Designing a minibinder against a Fusobacteriota phosphoesterase

The target is a phosphoesterase from Fusobacteriota, possibly a single domain of it: MKILFMSDSHNHFSLLVEMMEREKPERVFAMGDYTKDFEELSYLYSEIPFEIVKGNCDFWDHHFSEEKLVLLKGKRIFLTHGHLYGVKSSYDSLRQMGKNMKCDIILFGHTHREYFEKKEIILANPGAAQDGKYGILNIENTKVEIILKRL

The starting binder is: MSRRERRRARRLRRELRAIAREIGEIIQALNRLADRYPEYAEELYEIIDELRRIAFRLYDIIERL

Predicted structure:
């Protein structure tokens, strides 16, 4: 299963389209800033399931939650923008939350910086979609692969 | 840009986004039909792709405003 994950589009809709057309994903995970971009993208690709959470700039958008736990292929995948966990200062709060919720994977954004860490819990940030950065999550049986990419 | 030109651009952006969202609603309806009538799904997906391309052109304009 090929999953495209994105964050921090900030009105750069055409870059999101380019990512969709290049990758042809089966699912999309979007970690906010701006939810309107990802929501509008989902209407154009309504055959593809989207999971969208709010960023710090989306506080007004009551259609989407701040965070989401996705159960997929036997994995517990936590989606958050990250701002509620102070990710610009440290990943400690986010790691602790992941341990408490028994997450396998945490996908986040907010910092606009790519990040990948594979320990007991996988932490990944695709960077900012406004900068042409995104991620691919491949799940085959129990095997997980994360690839951070750029247009 | 003058203040008047900025207001015109904001209005046009808003109007084009509304049209693009309507195209998205049409795509959603066509996808539901493709699910219900699988014998027509391939042709409906081609129509959806064409509508999607039109919407992309609207977003190209929006981003320049």
């Amino acid at each position: 299963m090929k999953i495209l994950f994105m964050s921090d589009s900030h009105n750069h809709f055409s870059l999101l389209v380019e990512m969709m057309e290049r990758e042809k994903p089966e699912r999309v995970f979007a970690m906010g800033d701006y939810t309107k971009d990802f929501e509008e993208l989902s209407y154009l690709y309504s055959e593809i399931p989207f999971e969208i959470v709010k960023g710090n700039c989306d506080f007004w958008d009551h259609h989407f939650s701040e965070e989401k736990l996705v159960l997929l292929k036997g994995k517990r995948i936590f989606l958050t923008h990250g701002h509620l966990y102070g990710v610009k200062s440290s990943y400690d709060s986010l790691r602790q939350m992941g341990k408490n919720m028994k997450c396998d994977i945490i996908l986040f954004g907010h910092t606009h910086r790519e990040y990948f860490e594979k320990k007991e819990i996988i932490l990944a940030n695709p960077g900012a979609a406004q900068d042409g950065k995104y991620g691919i999550l491949n799940i085959e049986n129990t095997k997980v692969e994360i690839i951070l990419k750029r247009l | 840009m003058s203040r008047r030109e900025r207001r015109r651009a904001r209005r046009l952006r808003r109007e084009l986004r509304a049209i693009a969202r309507e195209i998205g609603e049409i795509i959603q309806a066509l996808n539901r039909l493709a699910d219900r009538y699988p014998e027509y799904a391939e042709e409906l997906y081609e129509i959806i792709d064409e509508l999607r391309r039109i919407a992309f052109r609207l977003y190209d304009i929006i981003e320049r405003l």

Every structure and binding outcome here is a computed prediction, and none comes from an assay.

The first trial, Y59F+D60A, comes out behind the starting design in the prediction. F59 still rests against the target's F13 and E40 but lacks the hydroxyl that hydrogen-bonded to E40, and A60 gives up the hydrogen bond to the target's S14. Either loss could be responsible. The starting design remains the template, the best so far and the base for the next swaps.

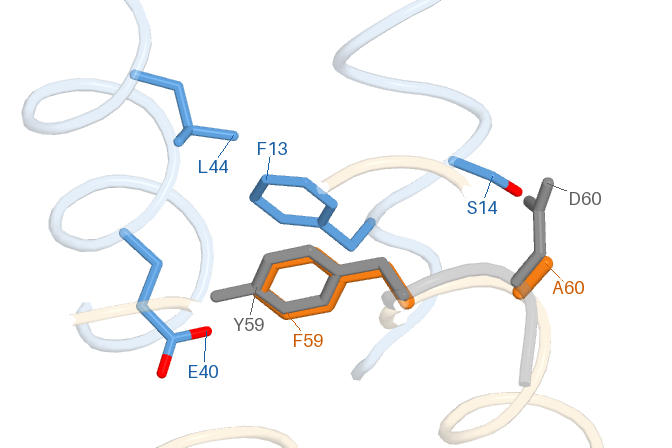
Y59F+D60A beside the target's F13, S14, E40 and L44, with old side chains in gray, new ones in orange and target residues in blue. Only one of the repeated predictions is pictured each time, with dashes for its possible hydrogen bonds; the discussion ignores those that don't recur across predictions.

R21A+R52Q is far less likely to bind, by the model, which cannot place it reliably. In the template, R21 forms a salt bridge with the target's E40, while R52 pairs with E47 and lies against L44 and Y45. Removing both charges probably suits this acidic surface poorly.

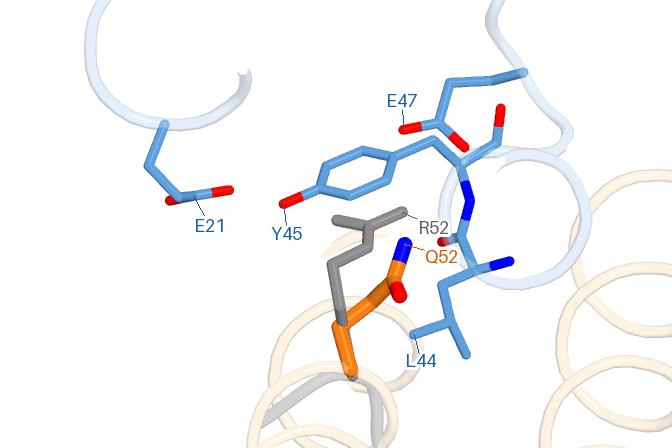
R52Q, laid onto the earlier pose, with the target's E21, L44, Y45 and E47.

E25L is expected to be a stronger binder. The glutamate made no lasting contact, whereas leucine settles against the target's Y43, a natural partner for a hydrophobic side chain. The binder's R21 also picks up the target's E39 and Y43, and its R17 gains a hydrogen bond to N11. This becomes the template.

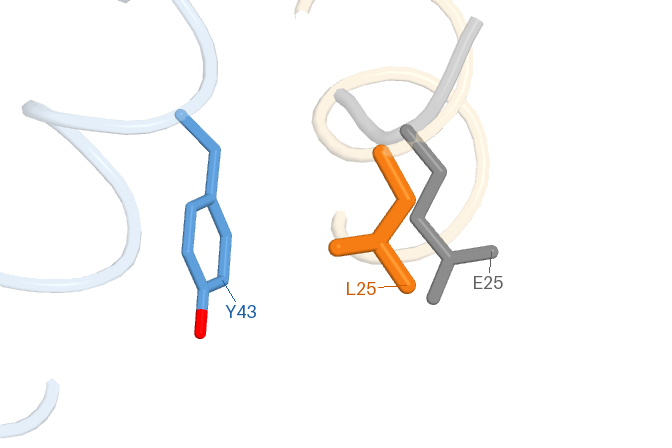
E25L with the target's Y43.

R53N leaves the prediction about level. The binder loses its salt bridge to the target's E21, which suggests that this pairing contributes little. The template keeps R53.

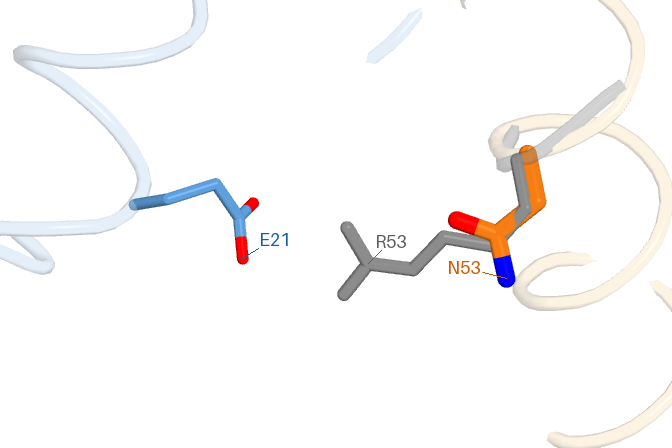
R53N with the target's E21.

With R21N, the design falls far behind in the prediction. Arginine reached the target's E39 and both hydrogen-bonded and stacked with Y43; the short, neutral asparagine only grazes E40 and Y43. The binder's R17 and L25 lose contacts too, so R21 may steady the whole patch.

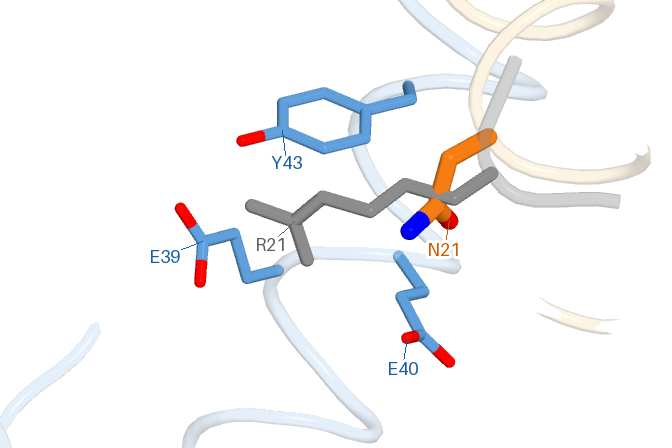
R21N with the target's E39, E40 and Y43.

G24M is expected to be a much weaker binder, and has no dependable docked structure. The glycine sits just within reach of the target's Y43 and L44, where there is probably no room for methionine.

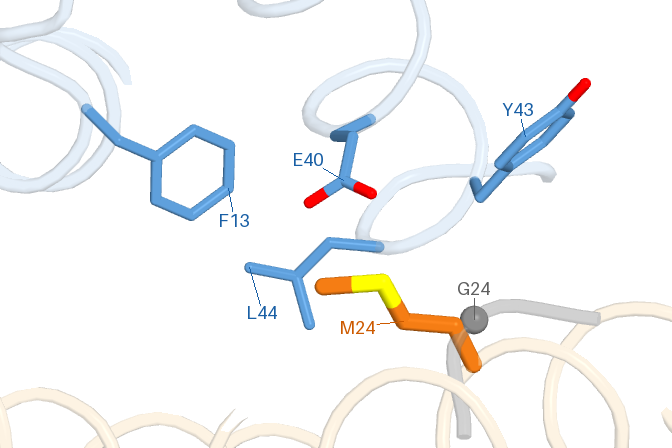
G24M with the target's F13, E40, Y43 and L44.

I27M+D60S is much less likely to bind, by the model. M27 still meets the target's L44, but S60 does not keep the hydrogen bond to S14. The binder's Q28 and N31 also let go of the target's S46, and R52 stops resting on L44. The longer methionine may disturb that end of the interface, though the two effects cannot be separated.

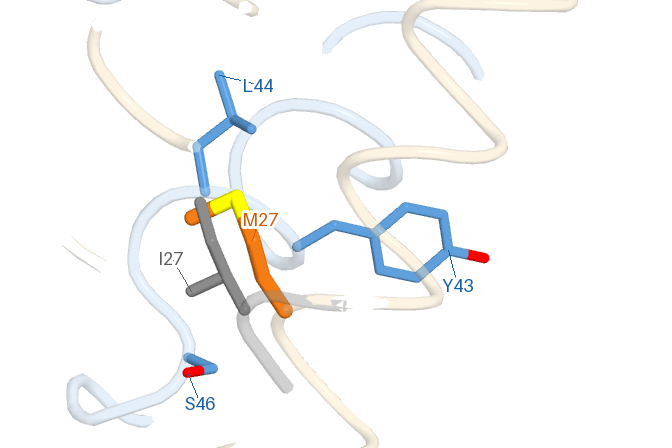
I27M with the target's Y43, L44 and S46.

R17V+Q28N comes out far behind in the prediction, with no trustworthy placement. R17 formed salt bridges with the target's D37 and E40 and a hydrogen bond to N11, none of which valine's side chain can offer. Shortening Q28, which lay against the target's Y43 and S46, may add to the cost.

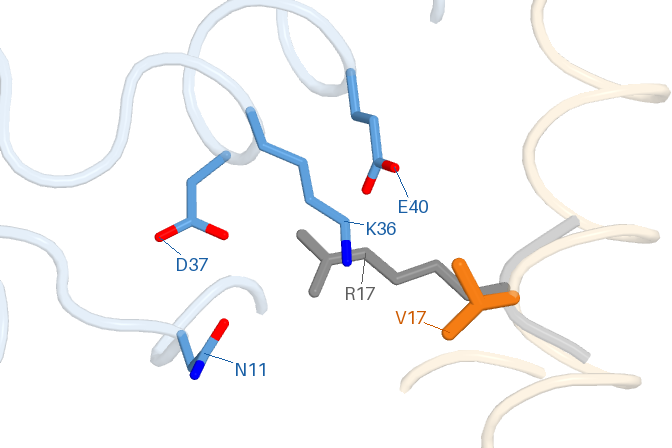
R17V with the target's N11, K36, D37 and E40.

R21M is expected to be a weaker binder. Methionine keeps contact with the target's Y43 but loses the hydrogen bond to it and the salt bridge to E39. The predicted drop is smaller than with asparagine, suggesting that a long side chain does part of the job and arginine's charged tip does the rest.

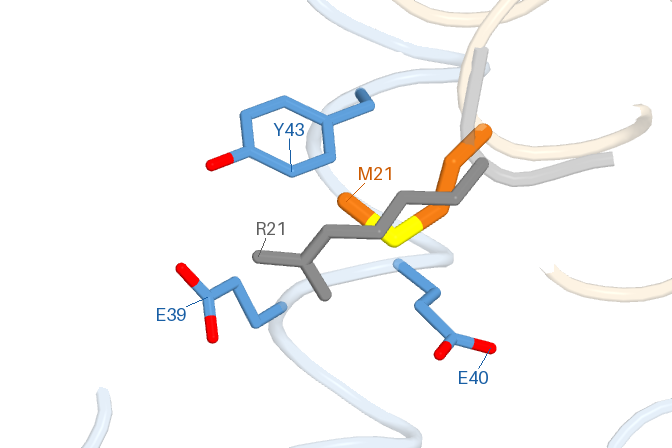
R21M with the target's E39, E40 and Y43.

A55E makes the design far less likely to bind, by the model, and its position on the target becomes uncertain. Alanine fits against the target's L44. Glutamate would push a larger, charged group into that hydrophobic contact, near the target's acidic E40.

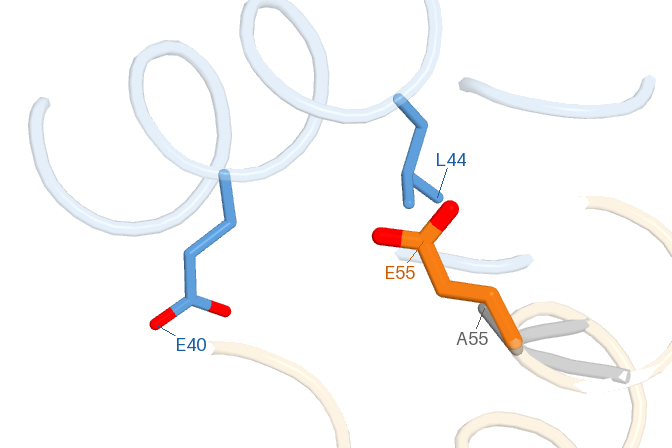
A55E, laid onto the earlier pose, with the target's E40 and L44.

For F56E, the prediction is a much weaker binder that cannot be docked with confidence. Phenylalanine covered the target's V17, L44 and Y45, and this greasy patch presumably offers nothing to offset burying a charge.

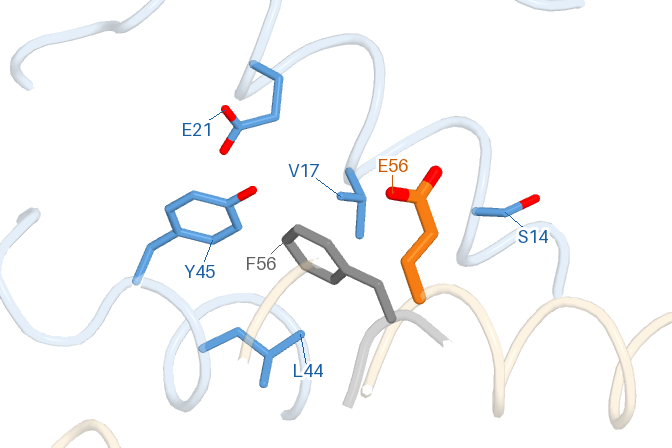
F56E with the target's S14, V17, E21, L44 and Y45.

F56I comes out ahead in the prediction. Isoleucine touches only the target's V17, so the contacts do not explain the gain. The site seems to need hydrophobic character without needing a ring. F56I joins E25L in the template.

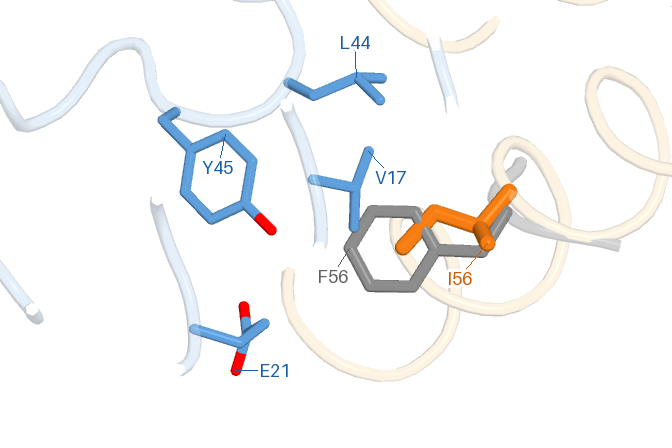
F56I with the target's V17, E21, L44 and Y45.

G24A is much less likely to bind, by the model. The added methyl group presses on the target's Y43, while the binder's R17 loses touch with N11 and K36. Together with the methionine result, this suggests that even a small side chain keeps the helix from seating closely.

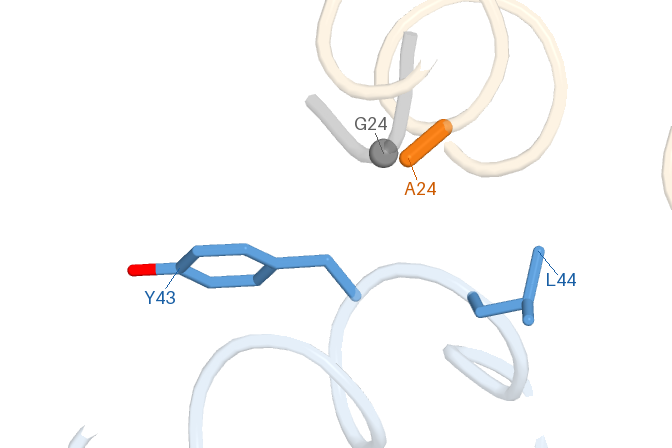
G24A with the target's Y43 and L44.

I56V+E63Y ends up far behind in the prediction. Valine keeps the contact with the target's V17. E63 had hydrogen-bonded to the target's S14 and the backbone of F13 and S14; tyrosine instead lies against N11 and F13 and bonds to D37 and E40. Meanwhile, the binder's R17 loses N11 and D37, and R21 loses E39. Tyrosine may be competing with the arginines, though the valine could also matter.

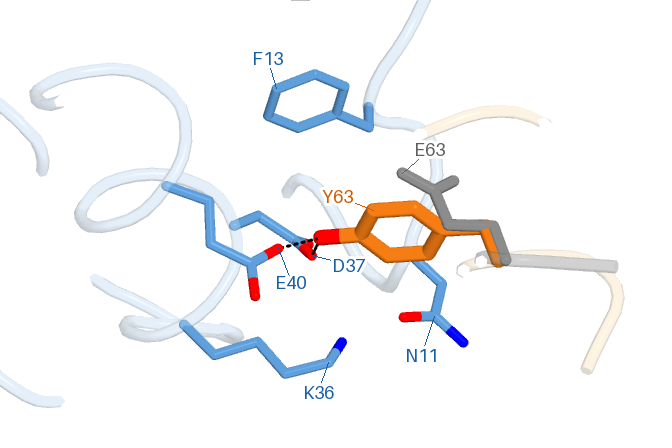
E63Y, with the old binder laid onto the new pose, beside the target's N11, F13, K36, D37 and E40.

R52F is about as likely to bind as the template, by the model. Phenylalanine still covers the target's L44 and Y45, but gives up the salt bridge to E47 and the hydrogen bond to L44's backbone. Covering this patch may matter more than carrying a charge. The template keeps R52.

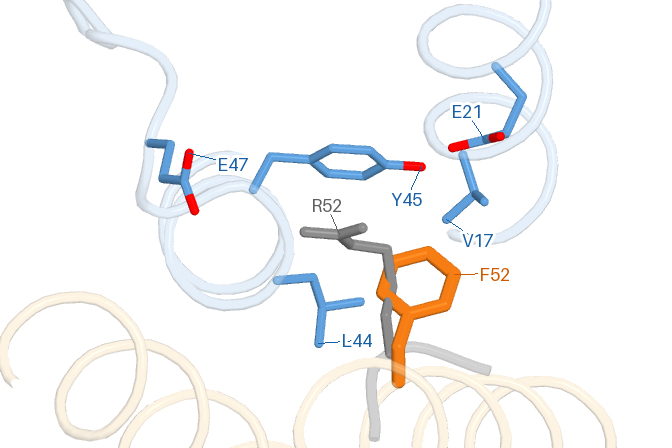
R52F with the target's V17, E21, L44, Y45 and E47.

R17E is expected to be a far weaker binder. Glutamate holds none of the arginine's contacts, and the binder's I27, A55 and D60 lose theirs as well. Although the target's K36 is nearby, repulsion from its D37 and E40 probably dominates.

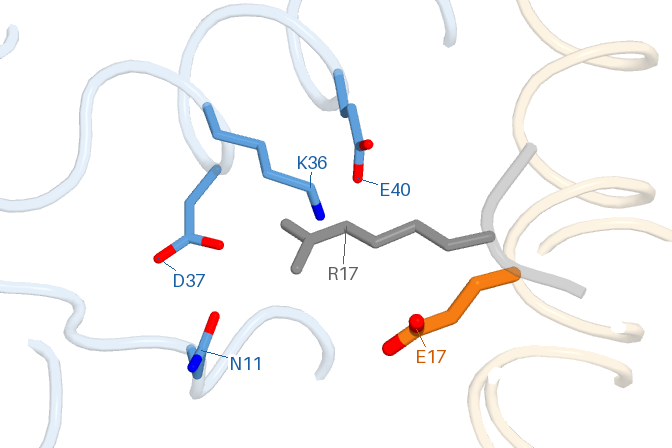
R17E with the target's N11, K36, D37 and E40.

E22R+I27V is more likely to bind, by the model. Valine meets the target's L44 as isoleucine did, and neither residue at binder position 22 makes a lasting contact, so the contacts leave the gain unexplained. Extra positive charge near an acidic surface could help, as could a smaller side chain beside L44. Both swaps enter the template.

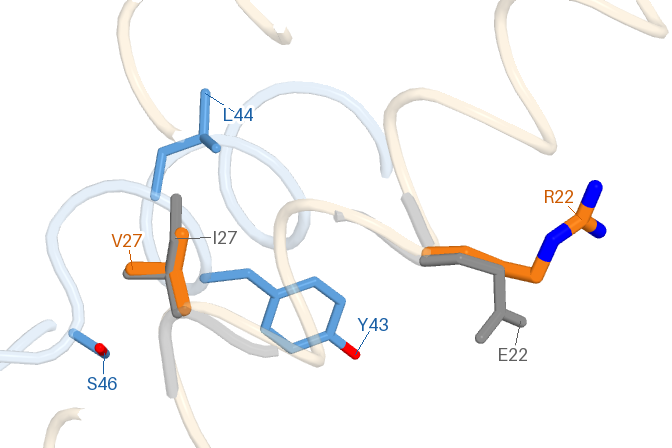
E22R+I27V with the target's Y43, L44 and S46.

L25E+V27I comes out far behind in the prediction. It restores two starting residues: I27 still meets the target's L44, but E25 loses Y43, and the binder's R17 drops its hydrogen bond to N11. This fits the earlier benefit of leucine alone, though isoleucine may share the blame.

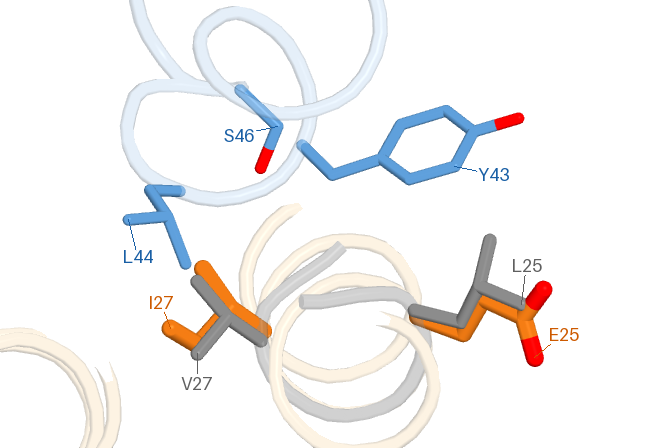
L25E+V27I with the target's Y43, L44 and S46.

The best design overall is E22R+E25L+I27V+F56I, which has a confidently modelled interface and is expected to be a much stronger binder than the start: MSRRERRRARRLRRELRAIARRIGLIVQALNRLADRYPEYAEELYEIIDELRRIAIRLYDIIERL

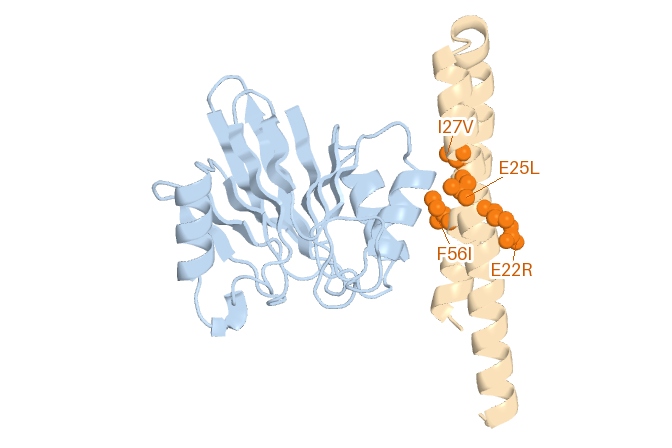
The final complex, with the target in pale blue, the binder in pale orange and side chains that differ from the start as orange spheres.

Against this target, the predictions favor long, positive side chains facing the acidic D37, E39 and E40, supplied by the binder's R17 and R21. For the target's hydrophobic patch, they favor a close fit from the binder: leucine at 25 against Y43, glycine at 24, alanine at 55 against L44 and isoleucine at 56 against V17. Position 52 can cover the target's L44 and Y45 with arginine or phenylalanine, while the salt bridge from position 53 appears dispensable.

The favored design also has V27 on the target's L44, R22 outside the direct contacts, Q28 at the target's S46, and hydrogen bonds from Y59, D60 and E63 to the target's E40, S14 and F13 backbone. These positions changed only in pairs, so their individual worth is less certain. The predictions argue most clearly against enlarging the binder's G24, replacing R17 or R21, and putting glutamate at 17, 55 or 56.